# A nanobody at the surface of a DUF3168 protein

The starting design was a 119-residue nanobody that sat against strands and loops of a DUF3168 domain-containing protein from Sphingomonas. All structures and binding outcomes described here were computed, not measured.

Target: MTDLTGAVQRALFAALSPVGGLPPVYSEVPIGANDLPEYPFTLLGDDQVTEVGGKDASIEEHTVAIHVIYQSTTKLTVRAAQDLVKGALHLQPITAAGAKLSNPTFQSGNLVLMDDGATYVGTQNFKLFAQPAG

Starting nanobody: QVKLQESGGGLVQPGESLTLSCAVSVRSFRSLDLGWYRQAPGKQREMVASISFIRITKYLDSVKGRFTVSRDNTKNTVKLQMNSLKPEDTAIYYCNAARSDFDGREEYWGQGTQVTVSS

Predicted complex (target, then binder):
Amino acid sequence: MTDLTGAVQRALFAALSPVGGLPPVYSEVPIGANDLPEYPFTLLGDDQVTEVGGKDASIEEHTVAIHVIYQSTTKLTVRAAQDLVKGALHLQPITAAGAKLSNPTFQSGNLVLMDDGATYVGTQNFKLFAQPAG
Amino acid sequence: QVKLQESGGGLVQPGESLTLSCAVSVRSFRSLDLGWYRQAPGKQREMVASISFIRITKYLDSVKGRFTVSRDNTKNTVKLQMNSLKPEDTAIYYCNAARSDFDGREEYWGQGTQVTVSS
């Protein structure tokens, strides 16, 4: 069977990477000098998957978290980045070889200041359906 | 299902060091917030050190500069390096993992490992 989780991740990466004003997109936290994150960045988070096909169990519902992470900034800057993520994904077509993907729909979001008092994490959750292209 | 298993506890003299390790069985370790808690007899459980999924650390004031928390996302482990141990550090140490999802925050706990610093 097609790797639908990989296809979803590739499609999200392709949709977000070219967005001007958005920090660089990664699938893992970018670690730089002194074993510290390289701020700011956009992170492809958890992908929660549920099969939704009856006799054809090739259809999956994916709920994916997208994080924007900034240090030493304002809430306004982080919310602007979240607006860019939503604009790029909500009801917009995304593609990856080997999969048929629905347009993602925005589900929820938040913005949290971490316990260090300096790092903002904006999180948005999107839902989409995926199935093999063949 | 998430399973946590601590190791590395024991009996030591004041001023010595110990390394606690916690192995975490889970599908998505990289998304977890991880921490170490301790509980001495007759006291409430307290946070000692934490490290978030984006590697932000926090420490109990009394252990700052002596304890260091770290995570290894390839081995699915979180460690607590405890230096310059004092009798006051005697407690059962618990590994904690937490994940926020769409329905809230889920927490998981290990069984604990005893650390005893003789007086």
């Amino acid at each position: 069977m097609t790797d639908l989780t990989g296809a979803v991740q590739r499609a999200l990466f392709a949709a977000l990477s070219p967005v001007g004003g958005l920090p660089p997109v990664y699938s893992e936290v970018p670690i730089g000098a002194n074993d510290l994150p390289e701020y700011p960045f956009t992170l492809l988070g958890d992908d929660q998957v549920t099969e939704v096909g009856g006799k054809d169990a090739s259809i999956e519902e994916h709920t994916v978290a997208i994080h924007v992470i900034y240090q030493s900034t304002t809430k306004l800057t982080v919310r602007a980045a979240q607006d860019l993520v939503k604009g790029a994904l909500h009801l917009q077509p995304i593609t990856a070889a080997g999969a048929k993907l629905s347009n993602p729909t925005f589900q929820s979001g938040n913005l949290v200041l971490m316990d260090d008092g300096a790092t903002y994490v904006g999180t948005q959750n999107f839902k989409l359906f995926a199935q093999p292209a063949g | 299902q998430v399973k946590l298993q601590e190791s590395g506890g024991g009996l030591v003299q004041p001023g010595e060091s110990l390394t606690l390790s916690c192995a975490v069985s889970v599908r998505s370790f990289r998304s977890l917030d991880l921490g170490w808690y301790r509980q001495a007899p007759g006291k409430q459980r307290e946070m000692v050190a934490s490290i978030s999924f984006i590697r932000i650390t926090k420490y109990l004031d009394s252990v700052k500069g002596r304890f260091t928390v770290s995570r290894d996302n390839t081995k699915n482990t979180v460690k607590l390096q405890m230096n310059s141990l004092k009798p006051e550090d005697t407690a059962i140490y618990y590994c904690n993992a937490a994940r926020s999802d769409f329905d809230g925050r889920e927490e998981y706990w290990g069984q604990g490992t005893q650390v005893t610093v003789s007086s």

Numbering runs sequentially along each chain and follows no antibody scheme. The nanobody's CDR1 made the polar contacts: S28 hydrogen-bonded to target D46, while R30 hydrogen-bonded to the backbone of target S27 and formed a salt bridge with target E28. CDR2 did the packing, with F53 against target H67, I54 against target I69 and M114, R55 against target I31, and I56 against target D116.

Each mutant was made from the best design so far, called the parent, and compared with it. All replacements were in the nanobody.

## CDR2 and the target's strands

F53->I replaced the ring that rested on target H67 with a branched aliphatic side chain. The mutant was a poorer predicted binder and could not be placed reliably on the target. Hydrophobicity alone was apparently no substitute for the ring.

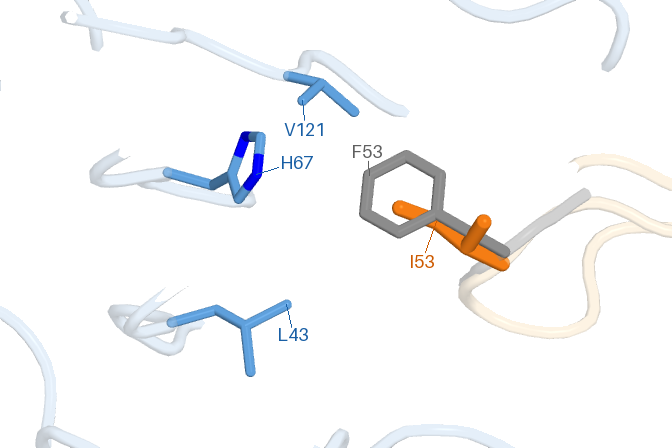
F53->I overlaid on the parent's pose near target L43, H67 and V121, with the old side chain gray, the new one orange and target residues blue. Dashes in these pictures mark polar contacts in a single prediction; the text goes by what most predictions agree on, which may be fewer bonds.

F53->H offered target H67 a smaller, more polar ring. It was predicted to bind far more weakly, and its pose was uncertain. Taken with the isoleucine result, this suggested that the site suited a side chain both flat and nonpolar.

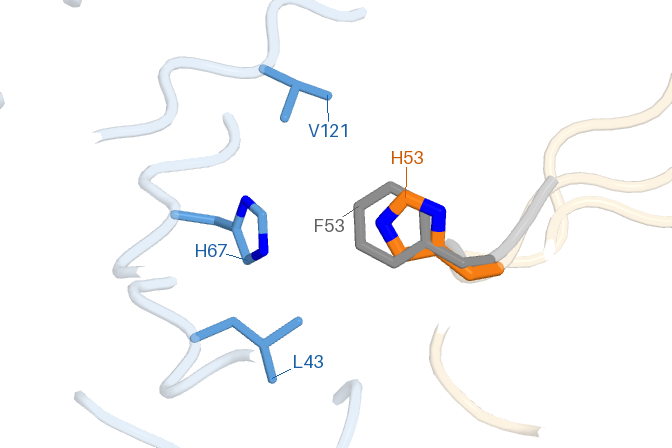
F53->H overlaid on the parent's pose, with target L43, H67 and V121.

I54->D put a carboxylate where isoleucine had touched target I69 and M114. This was predicted to impair binding severely. No dependable pose emerged, but burying a charge among nonpolar side chains would probably be costly.

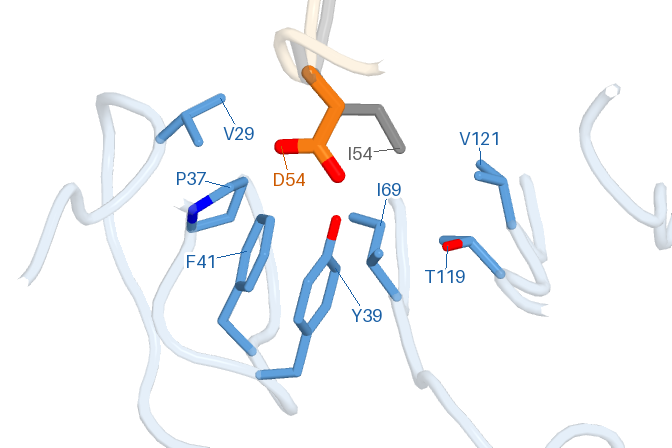
I54->D overlaid on the parent's pose, among target residues including V29, I69 and V121.

T57->K lengthened a residue that had no consistent target contact and made it positive. The mutant was a better predicted binder and became the parent. K57 formed a salt bridge with target D35. Elsewhere, nanobody K58 gained one with target D115, and nanobody R30 gained a hydrogen bond to the backbone of target L44. Lysine's reach and charge likely suited this acidic part of the surface.

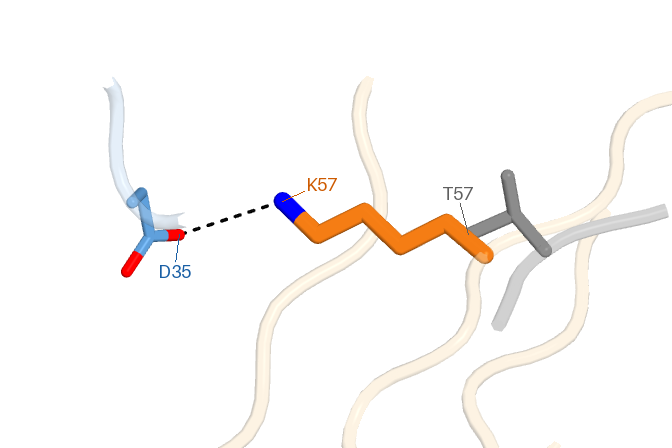
T57->K beside target D35.

## CDR1 and the target's backbone

R30->H removed an arginine that, in this parent, hydrogen-bonded to the target backbone at S27, L44 and G45. The mutant was predicted to bind more weakly. Its placement was unreliable, though histidine plausibly lacked the length and hydrogen-bond donors to span those sites.

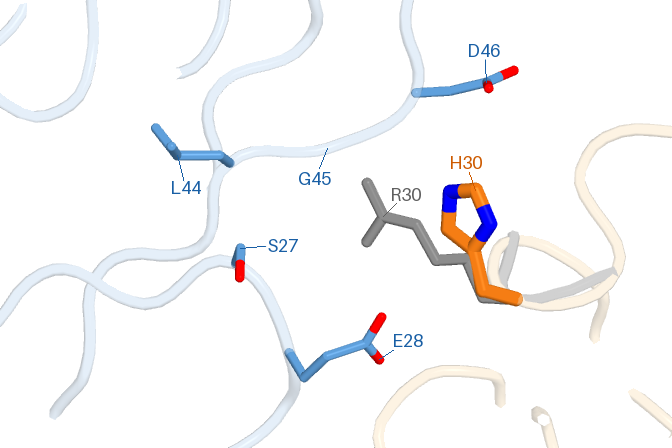
R30->H overlaid on the parent's pose, with target S27, E28, L44, G45 and D46.

R30->V + F53->R changed both that arginine and the ring lying against target L43 and H67. The result was a far poorer predicted binder with no trustworthy pose. Valine's side chain cannot hydrogen-bond, and arginine brought charge to a packing site, so either could have been responsible.

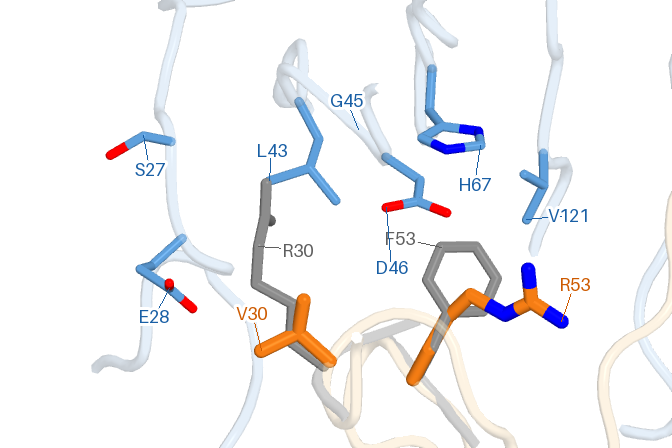
R30->V + F53->R overlaid on the parent's pose, with target residues including S27, E28, L43 and H67.

R30->P exchanged the same backbone-binding arginine for a rigid ring. It was predicted to impair binding greatly, and the pose was again unresolved. Proline donates no hydrogen bonds and may also have distorted CDR1.

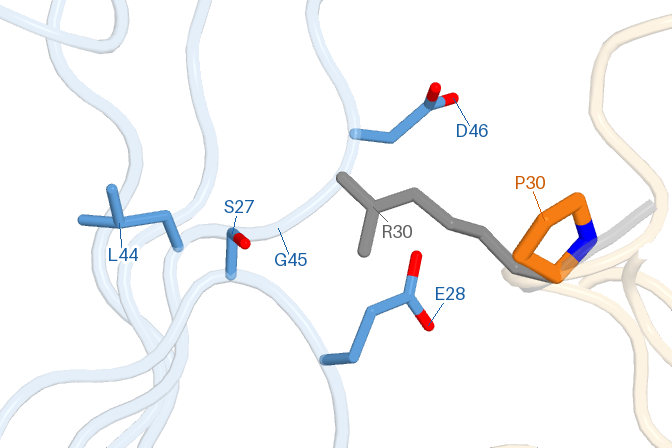
R30->P overlaid on the parent's pose, near target S27, E28, L44, G45 and D46.

## Around target M114, D46 and E28

I56->V + D103->G trimmed a CDR2 residue then touching target M114 and T119, and removed a CDR3 carboxylate with no regular partner. The mutant was predicted to bind more tightly, and both replacements were carried forward. V56 lay against target M114 and D116, while G103 still had no lasting contact. Nanobody I54 gained packing against target M114, as did nanobody F102 against target Q48. A better fit in CDR2, a more flexible CDR3 or less negative charge could each have helped, but the replacements were not tested separately.

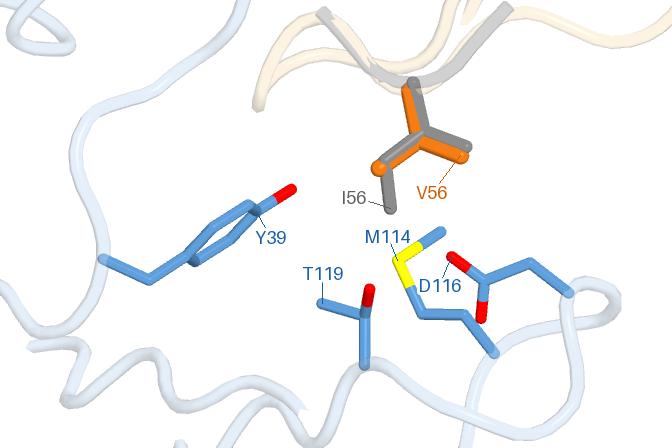
I56->V with target Y39, M114, D116 and T119.

S52->G removed a small side chain that only grazed target M114. The mutant was a much poorer predicted binder. G52 made no persistent contact, nanobody R27 lost its salt bridge to target D46, and nanobody F102 lost touch with target Q48. Nanobody S31 switched from packing against target D46 to hydrogen-bonding with it. Serine's own contact hardly explained so large an effect, and it may instead have supported the shape of CDR2.

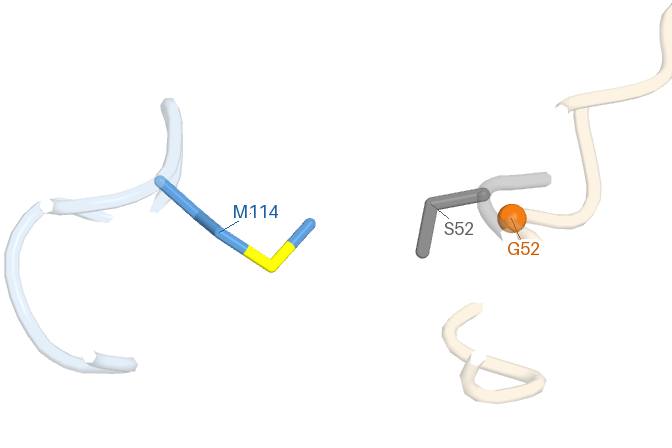
S52->G beside target M114.

S28->R + V56->N altered the serine hydrogen-bonded to target D46 and the valine against target M114 and D116. Together they were predicted to impair binding. R28 formed a salt bridge with target D46 and packed against it and Q48, while N56 touched target M114 and hydrogen-bonded to D116. Despite further gains nearby, nanobody R27 lost its salt bridge, and nanobody R30 lost its bond to the backbone of target G45. The new arginine may simply have displaced its neighbor from target D46.

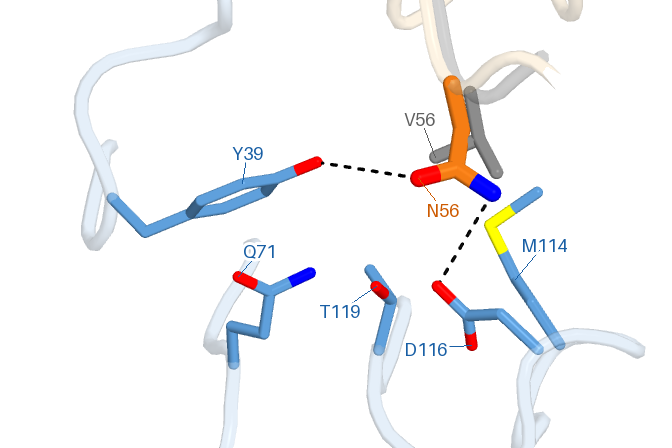
V56->N with target Y39, Q71, M114, D116 and T119.

R30->I put a hydrocarbon side chain in place of the arginine bonded to the backbone of target S27, L44 and G45. It was predicted to bind far more weakly. I30 rested against target E28 without those hydrogen bonds, and nanobody R27 lost its salt bridge with target D46. Like the other replacements here, it pointed to a need for arginine's long reach and polar tip.

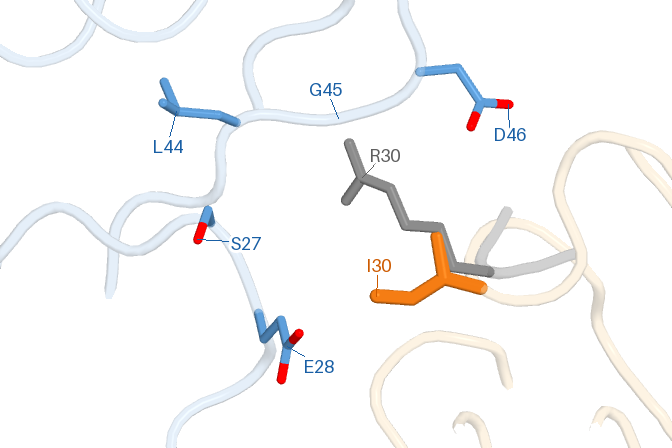
R30->I with target S27, E28, L44, G45 and D46.

S28->H + V56->K replaced the serine bonded to target D46 and the valine touching target M114 and D116. This mutant was a poorer predicted binder. H28 packed against target D46, and K56 kept valine's partners while adding a salt bridge to target D116. However, nanobody R27 again lost its salt bridge, and nanobody F102 shifted from target Q48 and T63 toward G109 and N110. The new charge pair apparently did not offset these rearrangements, though neither replacement could be singled out.

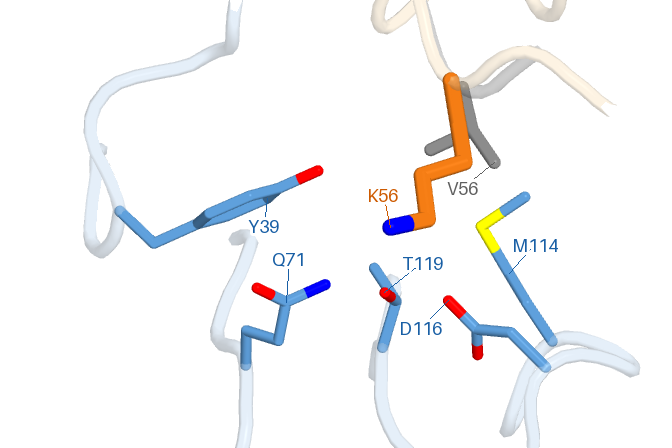
V56->K with target Y39, Q71, M114, D116 and T119.

## Across the strands to the target's V29 loop

S31->T + I54->R enlarged a serine lying against target D46 and put a charge where isoleucine met target V29, I69 and M114. The pair was predicted to impair binding severely and gave no reliable pose. Together with the earlier aspartate, this suggested that position 54 tolerated neither charge, although threonine may have contributed.

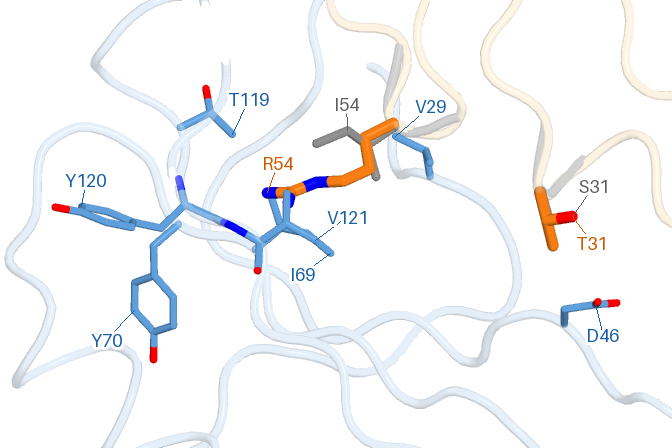
S31->T + I54->R overlaid on the parent's pose, with target residues including V29, D46, I69 and V121.

R27->H + F102->W changed the arginine paired with target D46 and the CDR3 ring covering target D46, Q48, T63 and N125. The mutant was predicted to bind more weakly. H27 touched target Q48, W102 hydrogen-bonded to target S108, and nanobody S31 gained a hydrogen bond to target D46. These contacts were probably a poor trade for a salt bridge and broad packing, but each replacement's share was unclear.

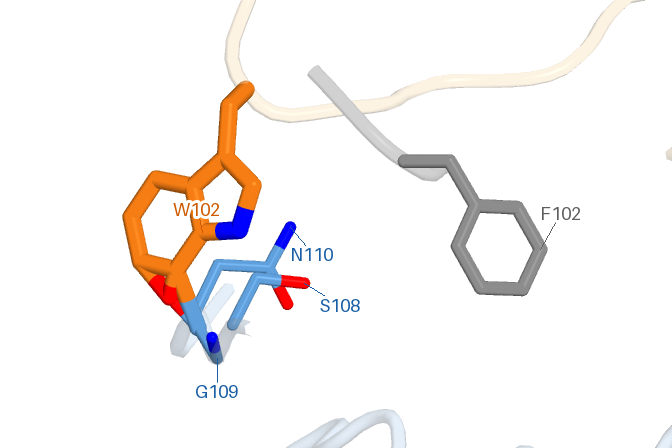
F102->W, with the parent overlaid on the mutant's pose, near target S108, G109 and N110.

R55->Y put an aromatic ring where arginine leaned on target V29 and I31. It was predicted to improve binding and was kept. Y55 touched the same two residues, while nanobody I54 lost contact with target M114. The contacts alone did not explain the gain, but a ring may have covered this nonpolar patch better than a flexible, charged chain.

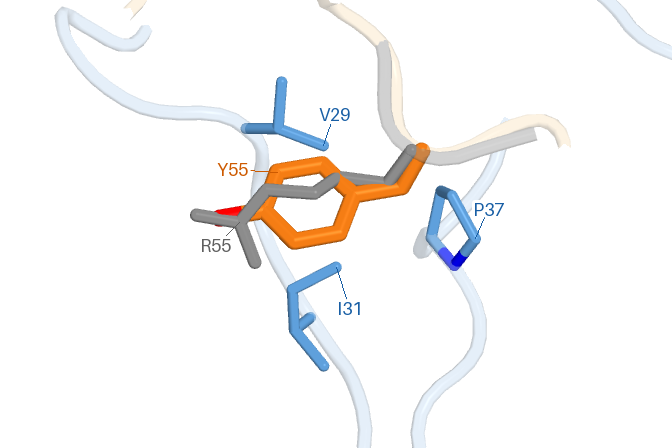
R55->Y with target V29, I31 and P37.

## The whole interface

The best design overall carried R55->Y + I56->V + T57->K + D103->G. It was a far better predicted binder than the starting nanobody, with a confidently modelled interface.

Final nanobody: QVKLQESGGGLVQPGESLTLSCAVSVRSFRSLDLGWYRQAPGKQREMVASISFIYVKKYLDSVKGRFTVSRDNTKNTVKLQMNSLKPEDTAIYYCNAARSDFGGREEYWGQGTQVTVSS

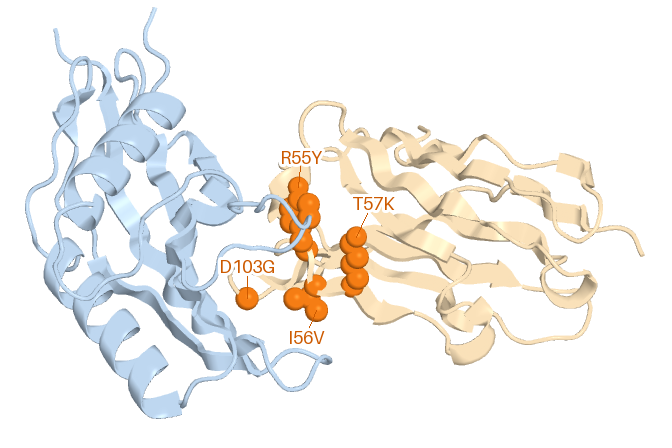
The final complex, with the target pale blue, the nanobody pale orange and side chains that differ from the start as orange spheres.

In CDR2, the predictions favored uncharged packing residues: F53 against target L43 and H67, I54 against target I69 and V121, Y55 over target V29 and I31, and a compact V56 beside target M114, D116 and T119. They also favored positive charge next to this patch. Nanobody K58 paired with target D115, and K57 helped, although its salt bridge to target D35 was not among the final contacts.

In CDR1, the favored arrangement gathered R27, S28 and S31 around target D46. Arginine beat every alternative tried at nanobody position 30, even though the final model showed it only packing against target E28. In CDR3, F102 spread across target D46, Q48, T63, V64, A65 and N125. Nanobody D101 remained close to target D46, a possible repulsion that went untested.

The predictions argued against replacing the nanobody's R30 or F53, putting charge at position 54, or using glycine at 52. Less certainly, because the evidence came from paired replacements, they disfavored bulk at 28, polar side chains at 56, and trading away the contacts of R27 and F102.